# Mutations in an antibody Fv designed against a DUF3846 domain-containing protein

Target, a DUF3846 domain-containing protein: MFYVLINSKGIDIRESKKMLTLKEMQNLVGIEGEPAYIEVASYQSFSDKSITMICDEEFLMKECQPTCKTIEGTVIHGQVLIVGTNAKKDDFDLLTGEQVLIVRREVLLARLLRPR

Starting Fv, numbered sequentially along each chain: VH: QVQLVQSGAEVKKPGASVKLSCKASGFFFDFFAASWVRQAPGQGLEWMGEIEPVIDETNYAQKFQGRVTITADTSTSTAYMELSSLRSEDTAVYYCAREGDITSDDTTYFWNKIFKSWGQGTLVTVSS VL: DIQMTQSPSSLSASVGDKVTITCHASQGIDDDLAWYQQKPGKAPKPLIYAASNLHSGVPSRFSGGGSGADYTLTISSLQPEDFATYYCQQTDSLPFTFGQGTKVEIK

Predicted structure:
Amino acid sequence: MFYVLINSKGIDIRESKKMLTLKEMQNLVGIEGEPAYIEVASYQSFSDKSITMICDEEFLMKECQPTCKTIEGTVIHGQVLIVGTNAKKDDFDLLTGEQVLIVRREVLLARLLRPR
Amino acid sequence: QVQLVQSGAEVKKPGASVKLSCKASGFFFDFFAASWVRQAPGQGLEWMGEIEPVIDETNYAQKFQGRVTITADTSTSTAYMELSSLRSEDTAVYYCAREGDITSDDTTYFWNKIFKSWGQGTLVTVSS
Amino acid sequence: DIQMTQSPSSLSASVGDKVTITCHASQGIDDDLAWYQQKPGKAPKPLIYAASNLHSGVPSRFSGGGSGADYTLTISSLQPEDFATYYCQQTDSLPFTFGQGTKVEIK
Repeated sequence: MFYVLINSKGIDIRESKKMLTLKEMQNLVGIEGEPAYIEVASYQSFSDKSITMICDEEFLMKECQPTCKTIEGTVIHGQVLIVGTNAKKDDFDLLTGEQVLIVRREVLLARLLRPR
Repeated sequence: QVQLVQSGAEVKKPGASVKLSCKASGFFFDFFAASWVRQAPGQGLEWMGEIEPVIDETNYAQKFQGRVTITADTSTSTAYMELSSLRSEDTAVYYCAREGDITSDDTTYFWNKIFKSWGQGTLVTVSS
Repeated sequence: DIQMTQSPSSLSASVGDKVTITCHASQGIDDDLAWYQQKPGKAPKPLIYAASNLHSGVPSRFSGGGSGADYTLTISSLQPEDFATYYCQQTDSLPFTFGQGTKVEIK
């Protein structure tokens, strides 16, 4: 199972056997040594509605650089964590390999990464 | 973990075309771009182009634009490179390479911007 | 295209020597620089990514540095297995160009 990190330098696909804890998610989207208050960046970030984009809710106050754009057109700043929601949609879950392909395709087509 | 196995050596005459293959082992074939890099005898590395399999998008170095075609068959986990109108200076070892990798227990947030996996290379000799 | 220029083109050194190879980009590349080691008849082997991060399994005697347009690869104490050709590559923008290579030879 997988989760995905996006920042201004690119996409990082990571494999994990266990779902991330809240503290781990906070550290992944936060600045080093300063964990974030996390939030869902968009309720419908991807064509698969079980794929969820998590960001630092204070990214504008921290003057983070733009990293990606949701399907609704919202520009997210700072480090972004992509995970799933479980079948009941009451908690987060890891991504399947098929979901990672959806993330990569939709991010590349939307050109959410920093221009080169 | 990921292994890239390339097709065998080829001998071609000037003006011919060559199509090389690069088969990946593993279910991650579609996650990363596949690149082709060549090296003429005694020379350095030269990036030729890439394909992004999930969107079927290619990018070619300007030097090869119009002569190179890179494709992928996701059902067989195989990338291909075809170089047309061969000439003697196209004599080289041709490598396939893949950028990125699946990381685990990694603490970093940045791209793995390195060709982590390389095929064994395929020698193409162009001579009359 | 971003041109990558390595210096020196070749060098001779002894086991135990400190070796420094430089790589100059024709414009800033924001640390999007990789280093590879290649031995004769073999595919290149990854060493360093993002200018300064060691690839898995690379000995700690290798280190990368620099920023902007100017980068270095350092081998703190050269070992017999380190005699090879070294390449830098920029991965900031397409096409992902390589330096011309630096051959490290035994003195």

All structures and outcomes described here are computed predictions, not experimental measurements.

## 1. Heavy-chain E52D

E52D shortens a CDR-H2 glutamate that forms a salt bridge with target R104. The variant is predicted to bind the target worse than the starting design. It cannot be placed reliably on the target, but aspartate, one methylene shorter, may fall short of the arginine.

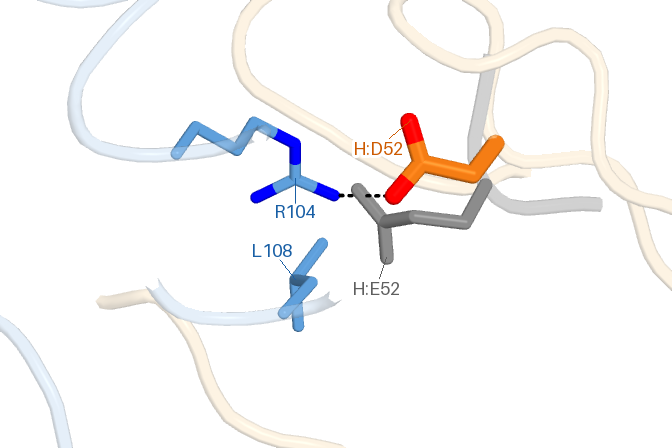
Heavy-chain E52D with target R104 and L108, showing the old side chain in gray, the new one in orange and target residues in blue. Only one of the repeated predictions is pictured each time, with dashes for its possible hydrogen bonds; a bond that most other predictions lack is treated as absent in the text.

## 2. Heavy-chain F32N, E99R and T107N

Heavy-chain F32 in CDR-H1 rests against target I13. In CDR-H3, E99 has no lasting contact and T107 grazes target R14. Given F32N, E99R and T107N, predicted binding drops, and the binding mode is uncertain. Replacing a hydrophobic ring with a polar amide beside I13 is a plausible cost, though the mutations cannot be separated.

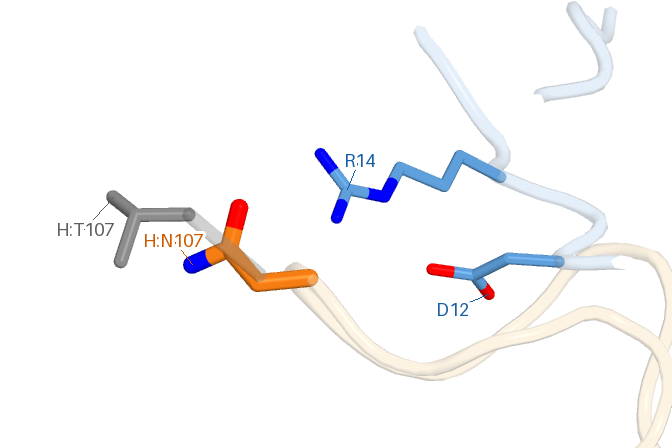
Heavy-chain T107N, overlaid on the earlier pose, with target D12 and R14.

## 3. Heavy-chain T103Y

T103Y enlarges a CDR-H3 residue whose backbone hydrogen-bonds to that of target E15. The mutant's computed binding is diminished, and its contacts are unresolved. A bulky ring may keep the loop from lying close against the target strand.

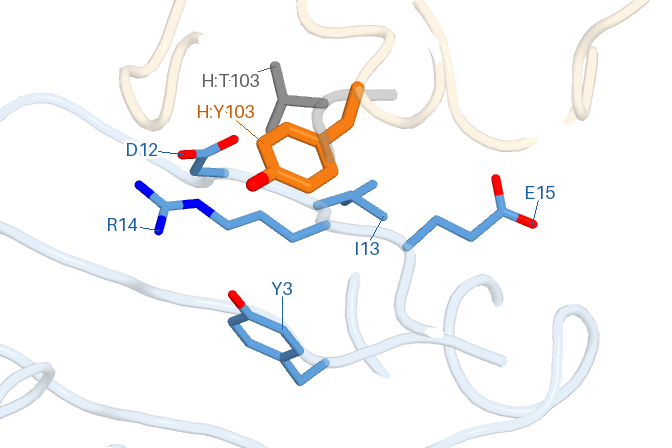
Heavy-chain T103Y, overlaid on the earlier pose, with target Y3 and D12 through E15.

## 4. Heavy-chain F28Y

F28Y adds a hydroxyl to a CDR-H1 ring that lies against target F2. The modelled complex is far tighter than that of the starting design, so this candidate becomes the best design so far and F28Y is carried forward.

Y28 keeps the F2 contact. Elsewhere, heavy-chain T103 gains contact with target R14, and heavy-chain W111 leaves target I11. Tyrosine may suit a partly exposed site by combining aromatic packing with a polar tip, but no new hydrogen bond appears, and the contacts do not explain so large a gain.

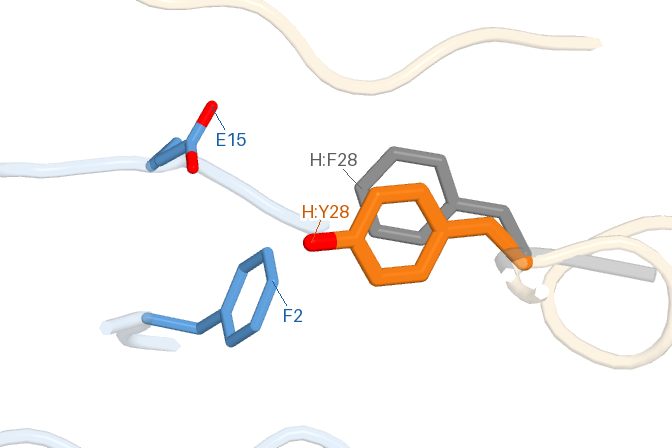
Heavy-chain F28Y with target F2 and E15.

## 5. Heavy-chain E57V with light-chain D32N and L94Y

Heavy-chain E57 (CDR-H2) and light-chain D32 (CDR-L1) form salt bridges with target R111 and K9, respectively, while light-chain L94 (CDR-L3) touches target R116. With all three mutated, the complex is expected to form less readily. None of the replacements holds a stable contact, and the loss of two charge pairs is the likely cause.

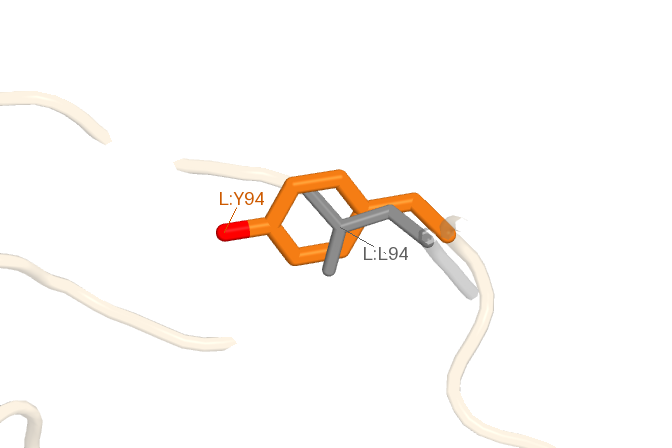
Light-chain L94Y, with the old binder overlaid on the new pose and no target residue close enough to draw.

## 6. Heavy-chain F32L

F32L removes the CDR-H1 ring that contacts target I13. As a result, predicted affinity decreases sharply, and no dependable pose emerges. Leucine is still hydrophobic, so the ring's size and flat shape probably matter, which also fits the loss in the candidate containing F32N.

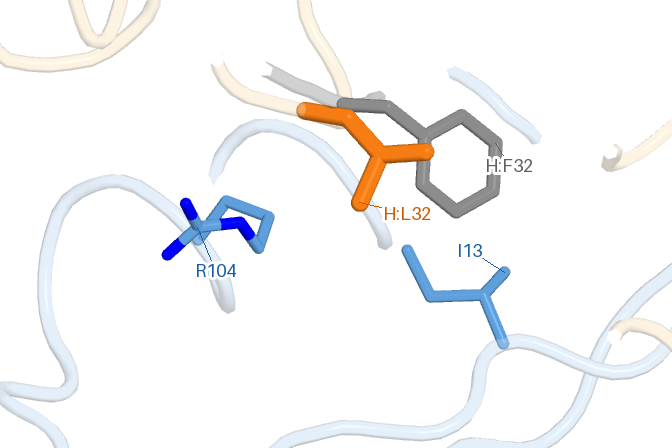
Heavy-chain F32L with target I13 and R104.

## 7. Heavy-chain D105Y

D105Y replaces a CDR-H3 aspartate that only brushes target R14. The variant is predicted to bind worse than the best design so far. Y105 contacts target L20 and hydrogen-bonds to E24, but the Fv shifts. Heavy-chain I55 loses target L109, and heavy-chain T103 loses target R14. The new contacts apparently do not repay the rearrangement.

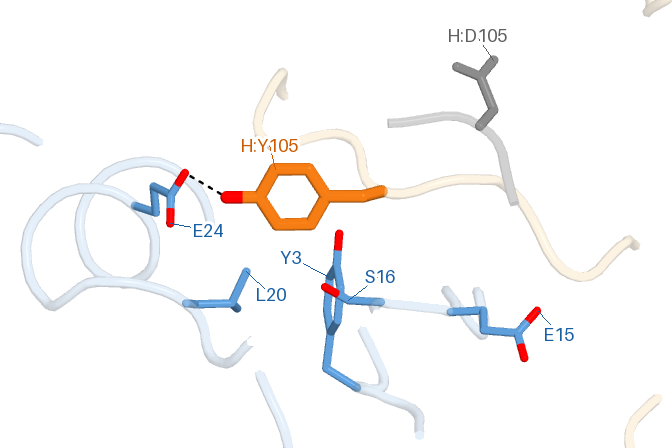
Heavy-chain D105Y with target Y3, L20 and E24, the old binder overlaid on the new pose.

## 8. Heavy-chain Y28L and Y109W with light-chain D31L

Heavy-chain Y28 lies against target F2, and heavy-chain Y109 (CDR-H3) has a backbone hydrogen bond with target R14. Light-chain D31 (CDR-L1) makes no persistent contact. Given these mutations, computed binding drops steeply, leaving no reliable pose. Losing the ring at position 28 may contribute, but its effect is not isolated.

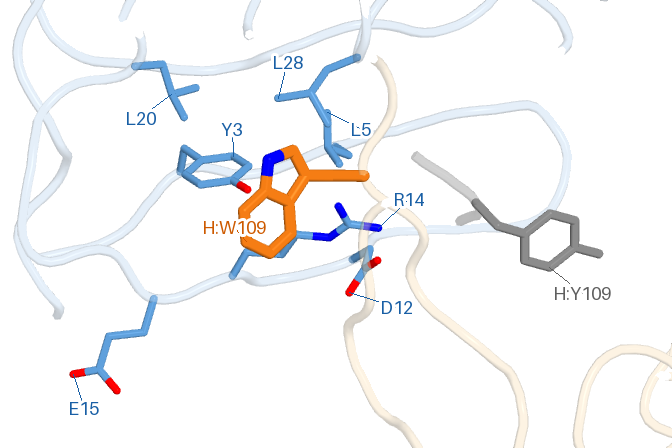
Heavy-chain Y109W, overlaid on the earlier pose, with target residues including Y3, L5 and R14.

## 9. Heavy-chain I55F and D101F with light-chain D92T

Heavy-chain I55 (CDR-H2) sits against target R105, L108 and L109. Heavy-chain D101 (CDR-H3) and light-chain D92 (CDR-L3) lightly touch target I13 and R114, respectively. The mutant's predicted binding is greatly diminished, and its placement is uncertain. Two added rings could crowd the interface, although no single mutation can be blamed.

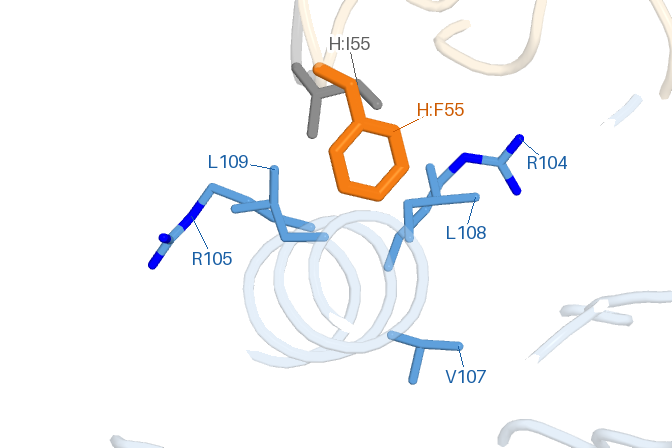
Heavy-chain I55F, overlaid on the earlier pose, with target residues including R105, L108 and L109.

## 10. Light-chain D30W

D30W replaces a CDR-L1 aspartate that holds target K9 through a salt bridge and a backbone hydrogen bond. The modelled complex is far less tight than that of the best design so far. W30 lies against target R116 instead, and light-chain D92 gains a salt bridge there, while heavy-chain E57 loses its bridge to target R111. A large neutral ring probably cannot replace the small acid as an anchor for K9.

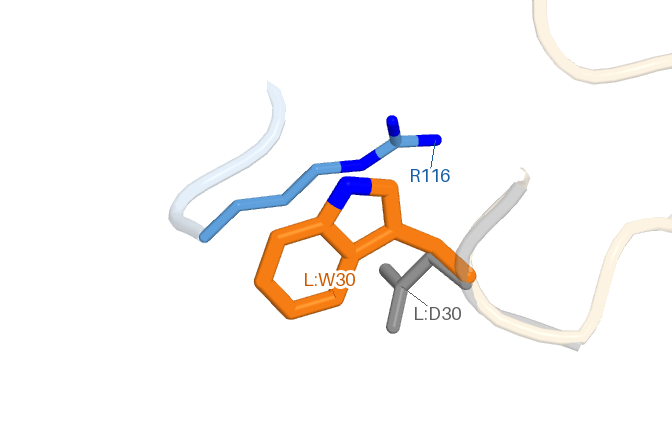
Light-chain D30W with target R116, the old binder overlaid on the new pose.

## 11. Heavy-chain E50Q and T103D with light-chain D92Q

Heavy-chain E50 (CDR-H2) forms a salt bridge with target R116, and heavy-chain T103 touches target R14 and pairs with the E15 backbone. Light-chain D92 grazes target R114. If the Fv takes these mutations, the complex is expected to form much less readily. None of the new residues keeps a steady contact, and light-chain D30 loses its salt bridge to target K9. Lost charge pairs and lost strand pairing may both contribute.

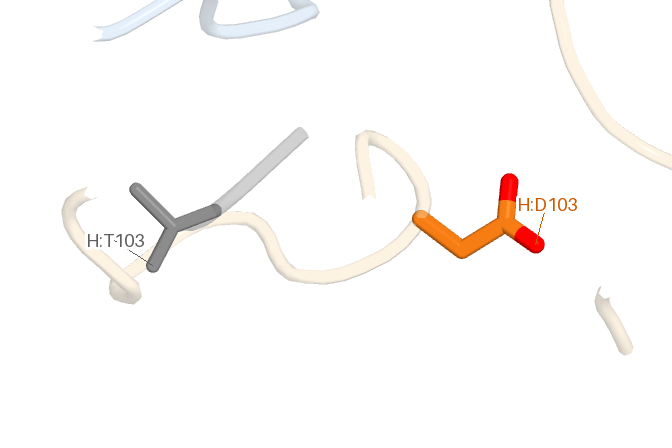
Heavy-chain T103D, with the old binder overlaid on the new pose and no target residue close enough to draw.

## 12. Heavy-chain D105L

D105L puts a hydrophobic side chain in place of the CDR-H3 aspartate that skims target R14. As a result, predicted affinity decreases. L105 finds no stable partner, the Fv shifts, and heavy-chain I55 loses target R105, L108 and L109. Since tyrosine also moves the pose, the aspartate may help position the loop despite making little direct contact.

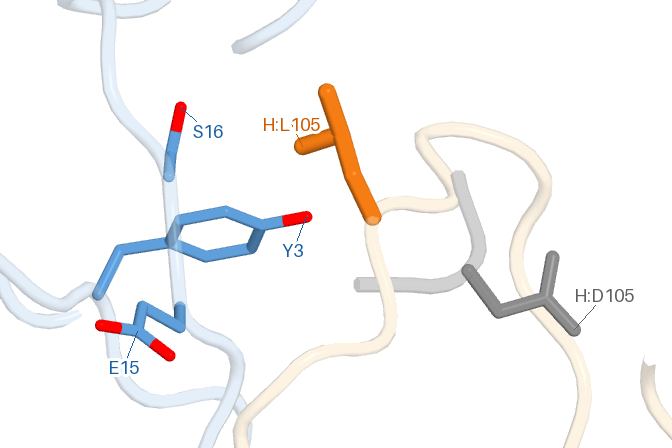
Heavy-chain D105L with target Y3, E15 and S16.

## 13. Heavy-chain Y28P

Y28P removes the CDR-H1 aromatic ring next to target F2. The variant is predicted to bind far worse and has no well-defined pose. Proline may distort the loop as well as give up aromatic packing, and the results with phenylalanine, tyrosine and leucine are consistent with an aromatic preference here.

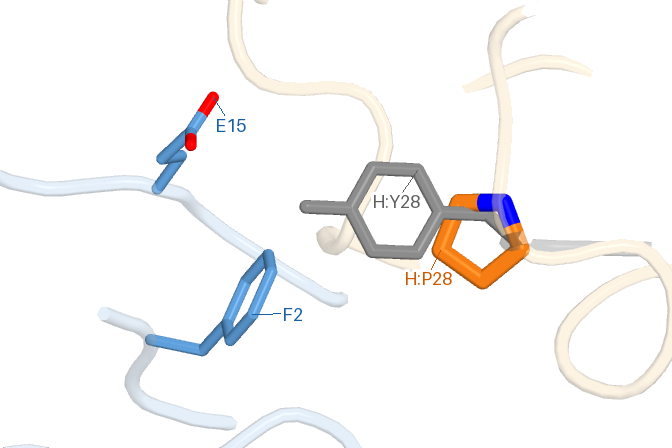
Heavy-chain Y28P, overlaid on the earlier pose, with target F2 and E15.

## 14. Heavy-chain F110D

F110D replaces a CDR-H3 ring that rests on target L5 and Q79. Given this mutation, computed binding drops sharply. D110 makes a backbone hydrogen bond with target R14, but the ring's packing is gone and the Fv shifts. A small charged group is probably a poor partner for the nonpolar L5.

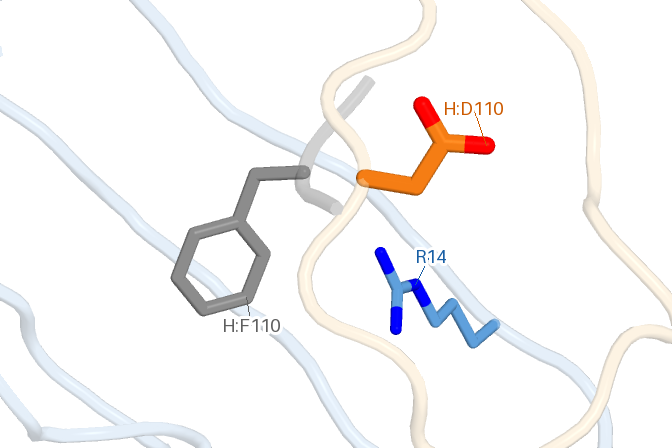
Heavy-chain F110D with target R14, the old binder overlaid on the new pose.

## 15. Heavy-chain D30G, T108P and W111Y

Heavy-chain D30 (CDR-H1) lightly touches target L101 and R104. In CDR-H3, T108 brushes target R14, and W111 covers target N7, K9, G10 and D12. The mutant's predicted binding is enhanced, making it the best design so far, and all three mutations are carried forward with F28Y.

G30 and P108 keep the same marginal contacts, and Y111 only grazes target I11. The gains lie elsewhere. Heavy-chain E50 and E52 replace E57 as salt-bridge partners of target R111, and heavy-chain D105 pairs with the target E15 backbone, although heavy-chain I55 loses target L108 and L109. Altered backbone flexibility and a smaller ring may let the loops settle better, but no single mutation can be credited.

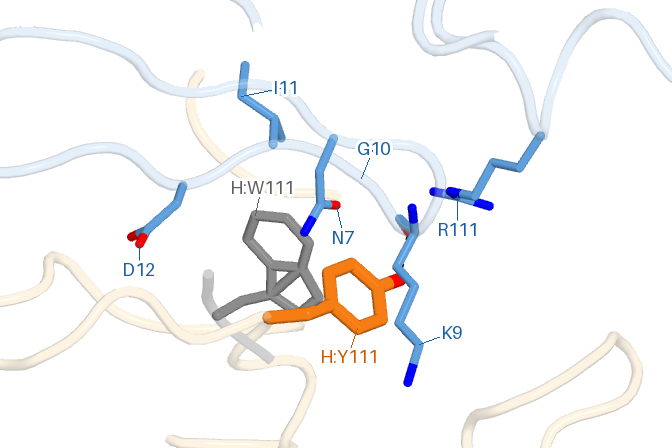
Heavy-chain W111Y with target N7, K9 through D12, and R111.

## 16. Heavy-chain F31Y, T103G and Y109F

Heavy-chain F31 (CDR-H1) nestles among target F2, I13, G97, V100 and L101. In CDR-H3, T103 pairs with the target I13 and E15 backbones, hydrogen-bonds to D12 and touches R14, while Y109 skims D12 and R14. The modelled complex is about as tight as that of the best design so far, and these mutations are not kept.

Y31 retains the packing and adds a hydrogen bond to the target G97 backbone. G103 keeps only the backbone pairing, and F109 contacts target L5, N7 and Q79. Both salt bridges to target R111 disappear, so gains and losses may cancel.

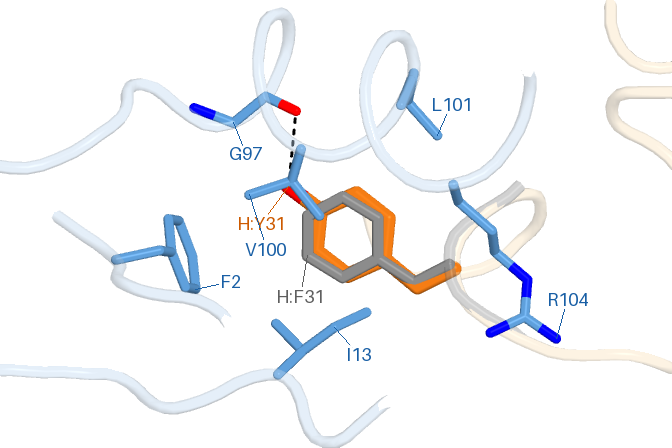
Heavy-chain F31Y with target F2, I13, G97, V100, L101 and R104.

## Final design and target preferences

The best design overall carries heavy-chain F28Y, D30G, T108P and W111Y: VH: QVQLVQSGAEVKKPGASVKLSCKASGFYFGFFAASWVRQAPGQGLEWMGEIEPVIDETNYAQKFQGRVTITADTSTSTAYMELSSLRSEDTAVYYCAREGDITSDDTPYFYNKIFKSWGQGTLVTVSS VL: DIQMTQSPSSLSASVGDKVTITCHASQGIDDDLAWYQQKPGKAPKPLIYAASNLHSGVPSRFSGGGSGADYTLTISSLQPEDFATYYCQQTDSLPFTFGQGTKVEIK

It is predicted to bind far better than the starting design, with moderate confidence in the modelled interface.

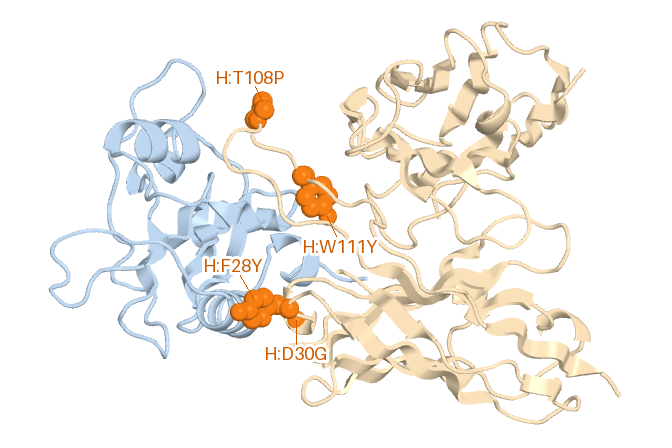
The final complex, with the target in pale blue, the Fv in pale orange and the mutated side chains as orange spheres.

The predictions favor aromatic residues at heavy-chain 28, 31 and 32, near the hydrophobic patch around target F2 and I13, with tyrosine the best of those tried at 28. They also favor acids facing the target's basic residues: heavy-chain E50 and E52 at R111, E52 also at R104, and light-chain D30 and D32 at K9. The aliphatic heavy-chain V54 and I55 rest on the target helix around R105.

CDR-H3 does best lying along the target strand from D12 to S16, with heavy-chain I102 packing against target F2 and E15, and a small residue at 103 and aspartate at 105 supplying backbone hydrogen bonds. In the heavy chain, the predictions argue against bulk at 103 or 105, shortening E52, and removing the rings at 28, 32 or 110. In the light chain, they argue against giving up the acids that hold target K9.